Scientist: The target is a YecA family protein from Pseudomonadota: MDLSKPLSDDEFDELDQFLISDATPEECMDISMLDGFLTALVVGPNMLMPSHWLPAIYGETEADPMAWESAEQAQHILGLILRHMNDIAWRLRESPDDYEPVTYEHEHEEKAVTIIDEWCVGFMKGVQIDAKAWAPLFESDDEKAFLLPIILYGTEGGWKELDSKPELADKHEQFAESLAGCVLEIQEYWLPQRKTAMTLRREEPKIGRNEQCPCGSGKKFKKCCGDLTKLH

The starting nanobody is: DVQLVESGGGLVQAGGSLRLSCAASGFLSKIRVLYWGRQAPGKGREWVSFISDYSGLTAYASSVKGRFTISRDNAKNTLYLQMNNLKPEDTALYYCAKIKYTRSDGDNSWGQGTQVTVSS

In silico complex, binder last:
């Protein structure tokens, strides 16, 4: 599969419809939450293996499992996810002025109402995969401002502030407009550490070499989706 | 597409109240962001209120803030709009909708709407 290809609009709609279908658990991310989640993985302090974060997307439990039609469908959906993640990374690196979060938007008479909380929840779920590594940013007096809309719209504490402080709710459009810029600042914050980590990662992936690939192909992880050094 | 069914509209005197309901077939339990819009005679569509599922956050257009309350009942798979202290300018066709994400160039999924008429 060609992982360097961005999703077409039809492929993006296919992924959206699959995520909200009866084939997925109730806690499965929607397309906006997925975009926020993948963005956190892309800009965060460490490059993480898909086996560590992929299960968080689907939200599977014993009582609410994925209902895959086939191993081929599972591999196809994983390919769509990885291609979108690669597109986020490419845009942030090569065309940052064109970067926009995938949020919900309603246009009314040339005005847009933007809804960002699903996206911000997704971003925070991405942070949670690697929470200890993220701590320096959350504890920084100067740079934690880059997290403001993400924390405000993506956490229970933030929701309580929005409910109790009308002046914050009145600034919703300003927060929504700032979200792309916040992502770019967070990327810049972690970029020095991320480059160092990539330079030091000459070893094979730490994911179990014989572990079943989560895409459902039936192949071992290392022979299918686990070769991050050859993302194409 | 999702099919949305609005109900609860009618004729009411200024100062009165109405409660609108919206049920969606199919994917309502997984539709994360729903909103109420309205269209007054001879005017364009206006957003009224939205509610997100995951956070429960709500927002209101300034023209209705403090008078309207949006809510969602997951057990009944229904979105509500409680409208209090109604004014003649609230007269409109009210509809619920699923909001499209920013990359999609299609319209939101719309219900048929329910008419609210507020007499002076």
């Amino acid at each position: 599969m060609d992982l360097s290809k961005p999703l077409s609009d039809d492929e993006f709609d296919e992924l959206d419809q699959f995520l909200i279908s009866d084939a997925t658990p109730e806690e499965c991310m929607d397309i906006s939450m997925l975009d926020g989640f993948l963005t956190a993985l892309v800009v965060g302090p460490n490059m993480l293996m898909p086996s560590h974060w992929l299960p968080a997307i689907y939200g599977e439990t014993e009582a609410d499992p994925m209902a895959w039609e086939s191993a081929e469908q599972a591999q196809h959906i994983l390919g769509l996810i990885l291609r979108h993640m690669n597109d986020i990374a490419w845009r942030l690196r090569e065309s940052p002025d064109d970067y926009e979060p995938v949020t919900y938007e309603h246009e009314h008479e040339e005005k847009a109402v933007t809804i960002i909380d699903e996206w911000c929840v997704g971003f925070m779920k991405g942070v949670q995969i690697d929470a200890k590594a993220w701590a320096p940013l959350f504890e920084s007096d100067d740079e934690k401002a880059f997290l403001l809309p993400i924390i405000l719209y993506g956490t229970e504490g933030g929701w309580k502030e929005l409910d109790s402080k009308p002046e914050l709710a009145d600034k919703h459009e300003q927060f929504a407009e700032s979200l792309a810029g916040c992502v770019l600042e967070i990327q810049e914050y972690w970029l020095p550490q991320r480059k160092t980590a990539m330079t030091l990662r000459r070893e094979e992936p730490k994911i179990g070499r014989n572990e079943q690939c989560p895409c459902g192909s039936g192949k071992k992880f290392k022979k299918c989706c686990g070769d991050l050094t050859k993302l194409h | 597409d999702v099919q949305l069914v609005e109900s609860g509209g009618g004729l009411v005197q200024a100062g009165g109240s109405l409660r609108l309901s919206c049920a969606a077939s199919g994917f309502l339990s997984k539709i994360r962001v729903l909103y109420w819009g309205r269209q007054a005679p001879g005017k364009g569509r206006e957003w009224v209120s939205f509610i997100s599922d995951y956070s429960g956050l709500t927002a209101y257009a300034s023209s209705v803030k403090g008078r309207f309350t949006i809510s969602r009942d997951n057990a009944k798979n229904t979105l509500y709009l409680q409208m209090n202290n109604l004014k003649p300018e609230d007269t409109a066709l009210y509809y619920c909708a699923k909001i499209k994400y920013t990359r999609s160039d299609g319209d939101n999924s719309w219900g048929q709407g329910t008419q609210v008429t507020v007499s002076s």

Colleague: Every structure and effect here is predicted, and nothing rests on measured binding.

Scientist: Numbering each chain sequentially, what does Arg32His + Ser55Gly do to the nanobody?

Colleague: In CDR1, Arg32 hydrogen-bonds to the backbone of target Glu26 and Cys28 and touches Asp30 and Glu118. In CDR2, Ser55 bonds to target Asp117 and touches Trp159. Computed binding goes down, and the candidate cannot be placed reliably. Losing either polar side chain from this acidic surface could be responsible.

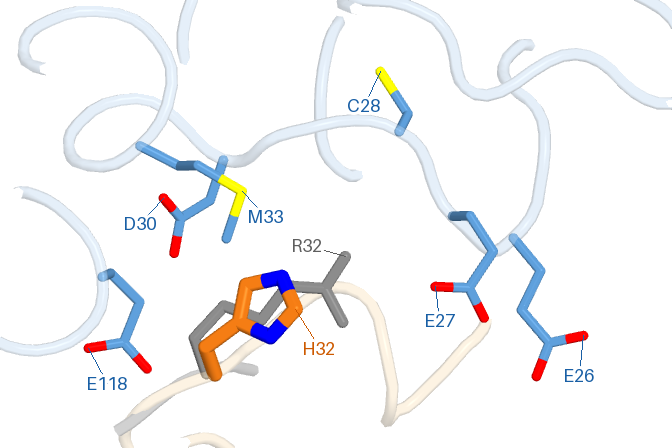
Arg32His near target Glu26, Cys28, Asp30 and Glu118, with the old side chain gray, the new one orange and target residues blue. Here and below, any dashes link polar atoms that lie close in one sampled model; the description keeps to bonds found in a majority of the models.

Scientist: What about Ser29Phe in CDR1?

Colleague: Ser29 only grazes target Glu26. Predicted affinity is about the same, so the swap is not kept. The ring rests against Glu26, but a charged side chain probably offers it little hydrophobic surface.

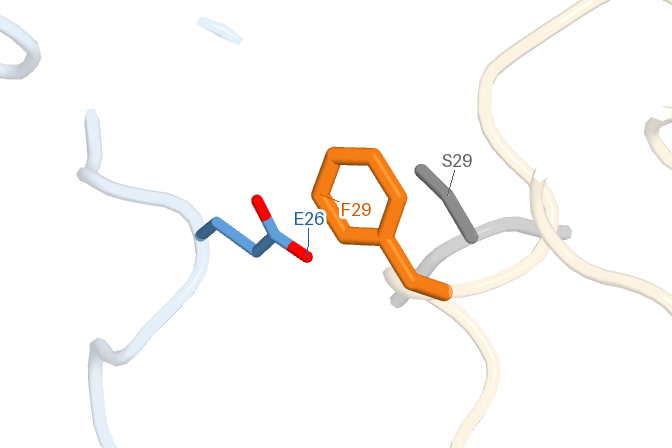
Ser29Phe beside target Glu26.

Scientist: And Lys100Val in CDR3?

Colleague: Lys100 pairs backbone to backbone with Glu105 on a target strand. The candidate is predicted to bind worse and has no dependable pose. Valine could make the same backbone bond, so that contact doesn't explain it; losing positive charge near an acidic target might.

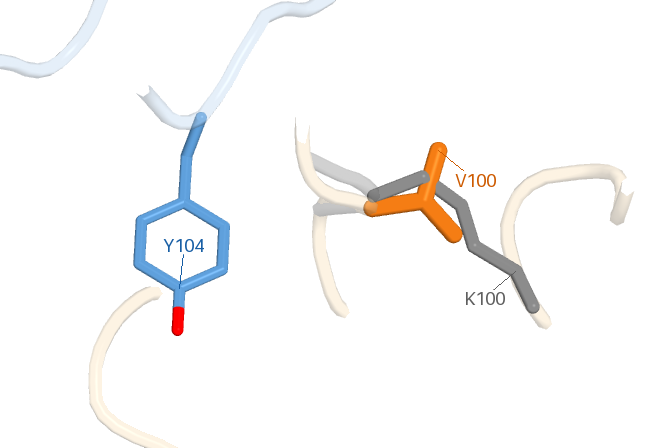
Lys100Val beside target Tyr104.

Scientist: How does Tyr35Leu + Tyr101Met fare?

Colleague: CDR1's Tyr35 touches and hydrogen-bonds to target His106. CDR3's Tyr101 nestles among target Phe12, Asp16, Ile31, Val102 and Tyr104, and bonds to Asp13. Predicted affinity falls, leaving the binding mode uncertain. Lost aromatic packing is a plausible cause, though the two swaps cannot be separated.

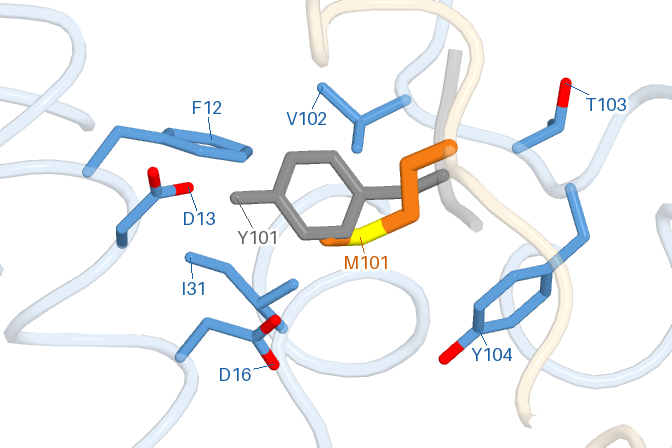
Tyr101Met among target Phe12, Asp13, Ile31 and Tyr104.

Scientist: What happens with Tyr54Gly + Thr102Lys?

Colleague: CDR2's Tyr54 lies against target Met33, Val121 and Trp159 and bonds to Lys125. CDR3's Thr102 bonds to the backbone of target Thr103 and touches Glu105. Computed binding goes down, with no trustworthy pose to inspect. Glycine may give up hydrophobic contact, or lysine may disturb the pairing with the strand.

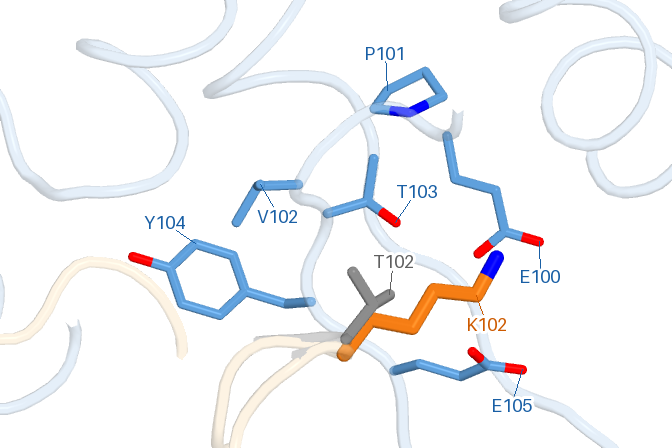
Thr102Lys beside the target stretch from Glu100 to Glu105.

Scientist: And Ile99Pro in CDR3?

Colleague: Ile99 lies along target Tyr104, Glu105 and His106. Predicted affinity rises, and this becomes the baseline, the design that further swaps build on. Proline touches target Tyr104 and Ile115, while binder Lys100 gains contact with target Glu105. Its ring restricts the backbone, which may help hold CDR3 against the strand.

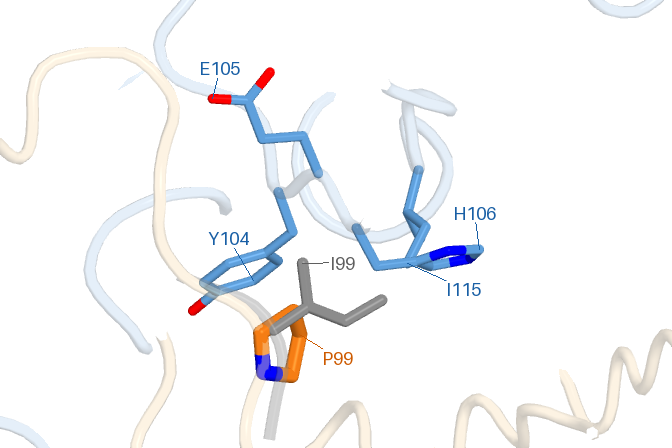
Ile99Pro with target Tyr104, Glu105, His106 and Ile115.

Scientist: On that baseline, what does Lys30Met + Tyr101Trp do?

Colleague: CDR1's Lys30 touches target Ile20 and Glu26 and hydrogen-bonds to Ser21, Thr24 and Pro25, mostly through their backbone. Tyr101 occupies the pocket around target Phe12. The pair is predicted to bind worse. Methionine keeps only the Ile20 contact, and tryptophan gains target Asp13 but loses Ile31 and Tyr104. Either the missing bonds or a poorer fit of the larger ring could account for it.

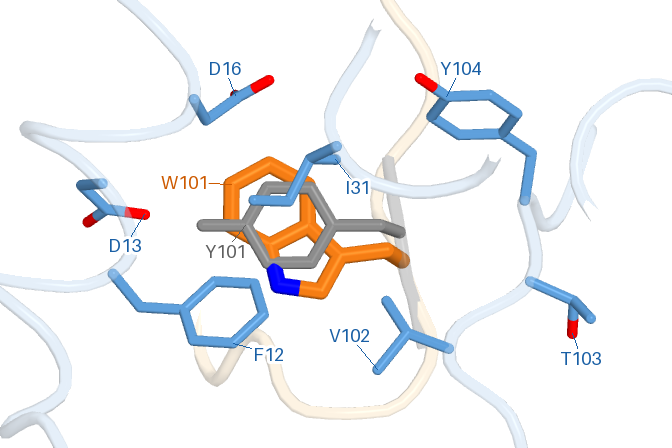
Tyr101Trp among target Phe12, Asp13, Ile31 and Tyr104.

Scientist: What about Ser52Thr + Leu57Arg, both in CDR2?

Colleague: Ser52 hydrogen-bonds to target Asp117, and Leu57 touches target Asp117, Trp159 and Leu162. Computed binding goes up by a large margin, making this the new baseline. Arg57 forms a salt bridge with Asp117 and leans on target Tyr153, while Thr52 touches Asp117 without the old bond. The charge pair is the likeliest reason, but neither swap is seen alone.

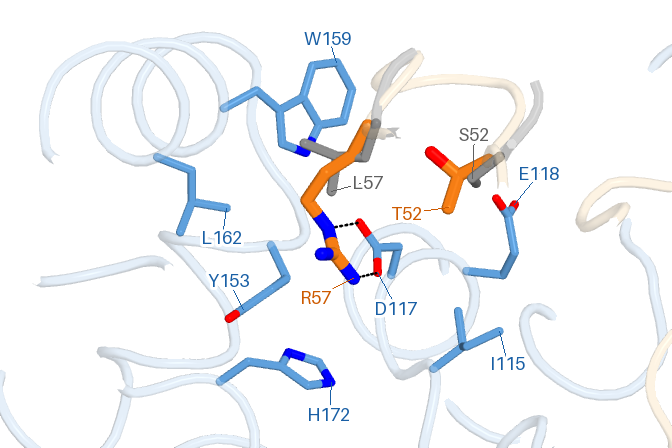
Ser52Thr + Leu57Arg with target Asp117, Tyr153, Trp159 and Leu162.

Scientist: And Asp53Asn in the same loop?

Colleague: Asp53 makes only glancing contact with target Glu118. Predicted affinity falls. Asparagine's contact is just as faint, and removing a negative charge near glutamate would ordinarily seem helpful, so the contacts leave this unexplained.

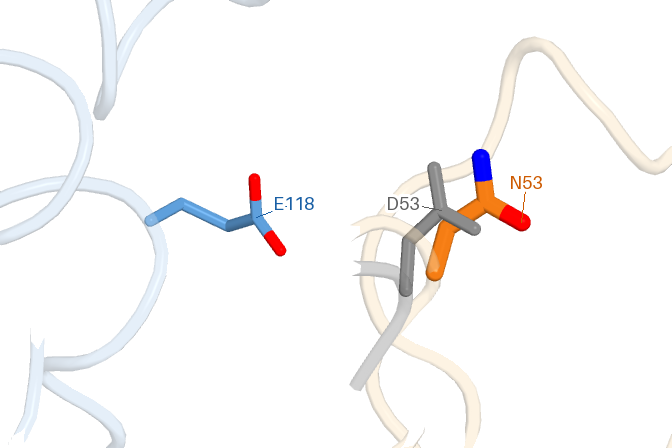
Asp53Asn beside target Glu118.

Scientist: How does Val33Tyr + Lys98Phe compare?

Colleague: CDR1's Val33 sits against target Tyr104, Ile115 and Glu118. CDR3's Lys98 forms a salt bridge with target Asp16 and touches Ile20. This candidate is predicted to bind worse. Tyrosine trades Glu118 for target His106, and phenylalanine finds no lasting partner. The lost salt bridge may matter, as may the extra bulk at position 33.

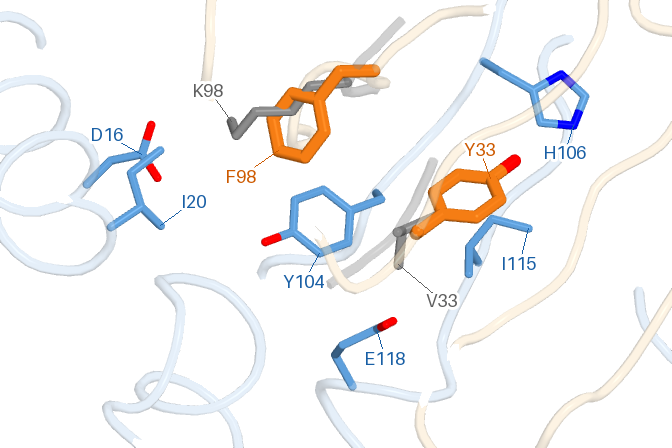
Val33Tyr + Lys98Phe with target Asp16, Ile20, Tyr104, His106 and Ile115.

Scientist: What does Tyr101Arg do alone?

Colleague: Tyr101 contacts target Phe12, Asp16, Ile31, Val102 and Tyr104. With arginine there, computed binding goes down. It makes salt bridges to target Asp13 and Asp16 but loses Ile31, and binder Lys98 loses its own bridge to Asp16. This partly hydrophobic pocket seems to value tyrosine's shape above added charge.

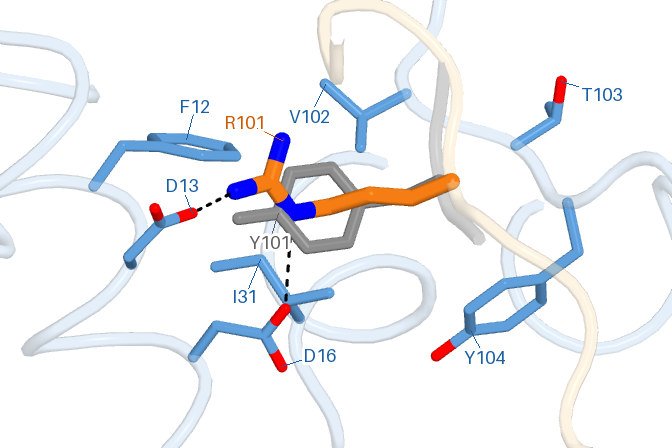
Tyr101Arg among target Phe12, Asp13, Asp16 and Ile31.

Scientist: And Tyr54Val?

Colleague: In this baseline, Tyr54 bonds to target Glu27 and touches Met33, Val121, Lys125 and Trp159. Predicted affinity holds roughly steady, and the baseline keeps tyrosine. Valine retains only Val121 and Trp159, which suggests that modest hydrophobic contact is enough here.

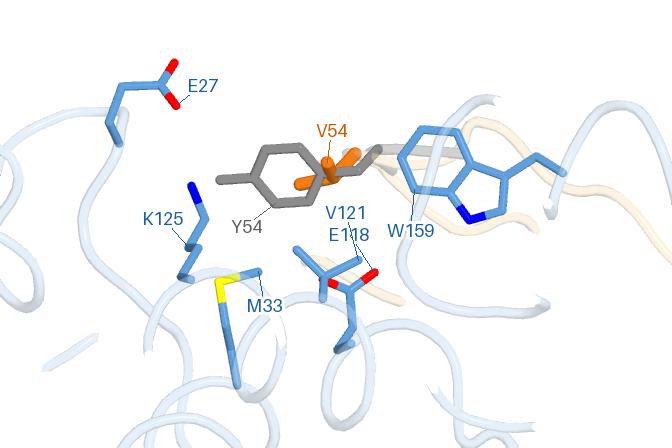
Tyr54Val with target Glu27, Met33, Val121, Lys125 and Trp159.

Scientist: What about Tyr101Arg + Gly106Gln?

Colleague: Tyr101 fills its pocket by target Phe12, while Gly106 in CDR3 has no consistent contact. Predicted affinity falls. Glutamine merely brushes target Asp13. Arginine again bridges to target Asp13 and Asp16 as binder Lys98 loses its bridge, so the two basic side chains may be competing for Asp16.

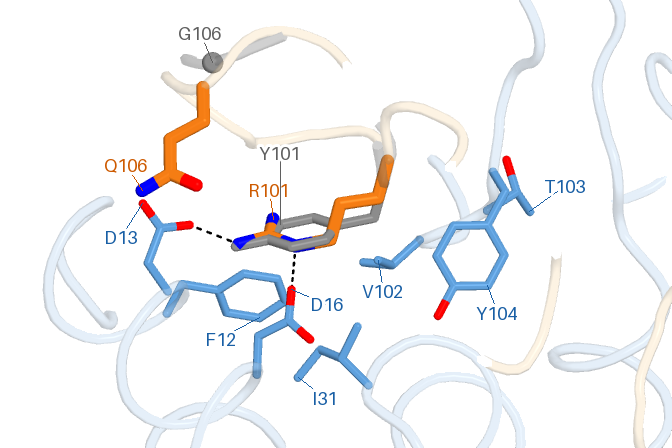
Tyr101Arg + Gly106Gln near target Phe12, Asp13 and Asp16.

Scientist: And Tyr54Val + Tyr101Arg together?

Colleague: The tyrosines cover separate target patches, around Val121 and Phe12 respectively. The combination is predicted to bind worse. Valine touches target Met33 and Val121, while arginine makes the same bridges and loses target Ile31 and Val102. Judging from the single swaps, arginine is the probable cause.

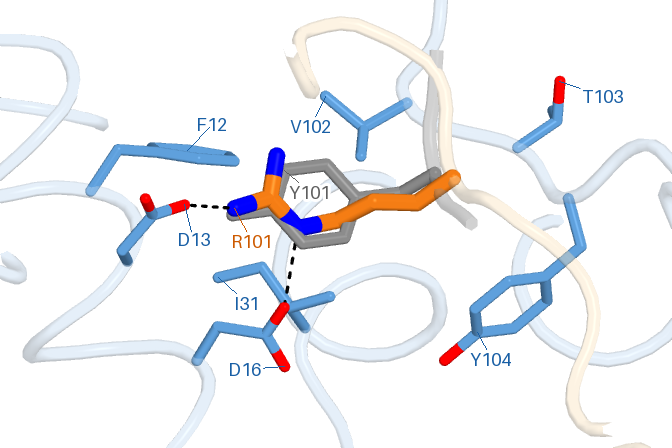
Tyr101Arg with target Asp13, Asp16, Ile31 and Val102.

Scientist: What comes of Tyr35Leu + Arg57Val?

Colleague: Tyr35 rests on target His106, and Arg57 pairs with target Asp117 and touches Tyr153. Computed binding goes down. Leucine still reaches His106, but valine hardly meets Asp117 and loses Tyr153. That points toward the lost arginine, although a cost from Tyr35Leu cannot be excluded.

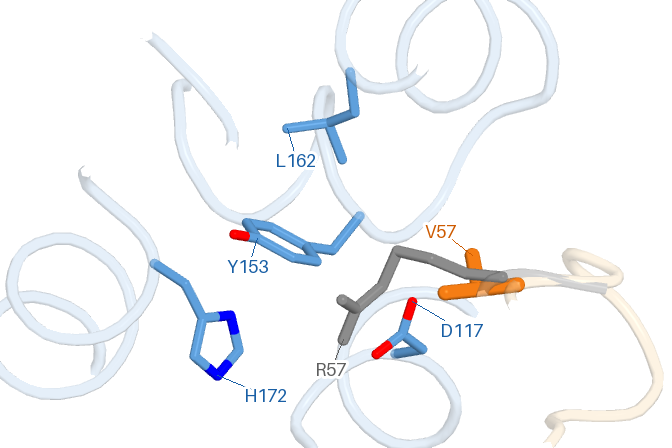
Arg57Val near target Asp117 and Tyr153.

Scientist: How about Val33Pro + Pro99Ile?

Colleague: Both old residues touch target Tyr104, and Val33 also meets target Ile115 and Glu118. The candidate is predicted to bind about as well, so the baseline stays. Pro33 keeps valine's partners, Ile99 regains target Glu105, and binder Arg32 gains a salt bridge to target Asp30. Proline at 33 may offset its removal at 99, so Pro99 does not look indispensable.

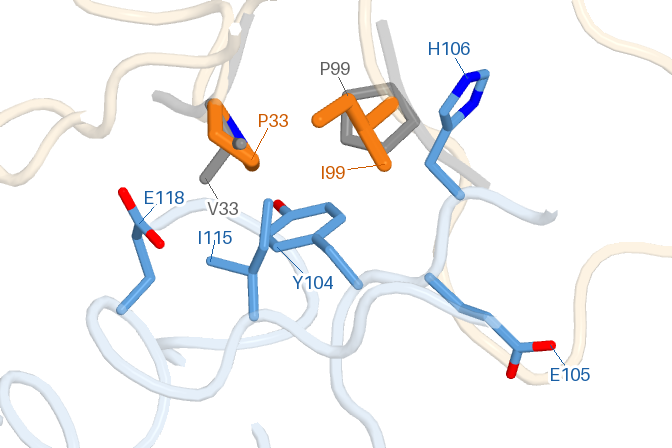
Val33Pro + Pro99Ile with target Tyr104, Glu105, Ile115 and Glu118.

Scientist: And Ser55Glu?

Colleague: Ser55 hydrogen-bonds to target Asp117 and touches Trp159. Predicted affinity falls. Glutamate keeps the Trp159 contact but loses the bond and sits close to target Glu156, where like charges probably repel. Binder Arg57 also loses touch with target Tyr153.

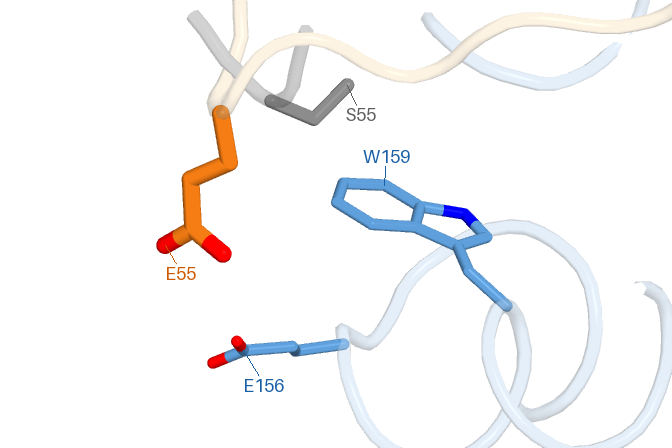
Ser55Glu near target Glu156 and Trp159, with the old binder laid onto the new pose.

Scientist: Which design comes out best overall?

Colleague: The one carrying Ser52Thr + Leu57Arg + Ile99Pro, which has a confidently modelled interface and is predicted to bind far better than the start: DVQLVESGGGLVQAGGSLRLSCAASGFLSKIRVLYWGRQAPGKGREWVSFITDYSGRTAYASSVKGRFTISRDNAKNTLYLQMNNLKPEDTALYYCAKPKYTRSDGDNSWGQGTQVTVSS

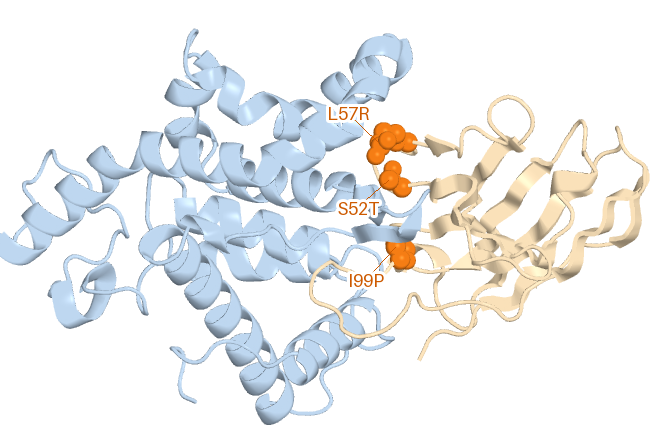
The whole final complex, with the target pale blue, the binder pale orange and the side chains that differ from the start as orange spheres.

Scientist: So what does this target want from a binder?

Colleague: The predictions favor well-placed positive charges and hydrogen-bond donors against its acidic surface. In CDR2, that means Arg57, Thr52 and Ser55 gathered around target Asp117. Elsewhere, it means Lys98 facing target Asp16, and Lys30 and Arg32 bonding to the target loop from Ser21 to Cys28, though much of this evidence comes from paired swaps.

They also favor a CDR3 that pairs its backbone with target Thr103 and Glu105 through Thr102 and Lys100, supported by Pro99, with Tyr101 filling the pocket by target Phe12. A compact nonpolar side chain suits binder position 33, position 54 accepts tyrosine or valine, and a ring at 29 adds no clear benefit.

The predictions argue against glutamate at binder position 55, valine at 100, asparagine at 53 and the replacements tried for Tyr101. Even on an acidic target, new salt bridges may not repay the packing and existing charge pairs they displace.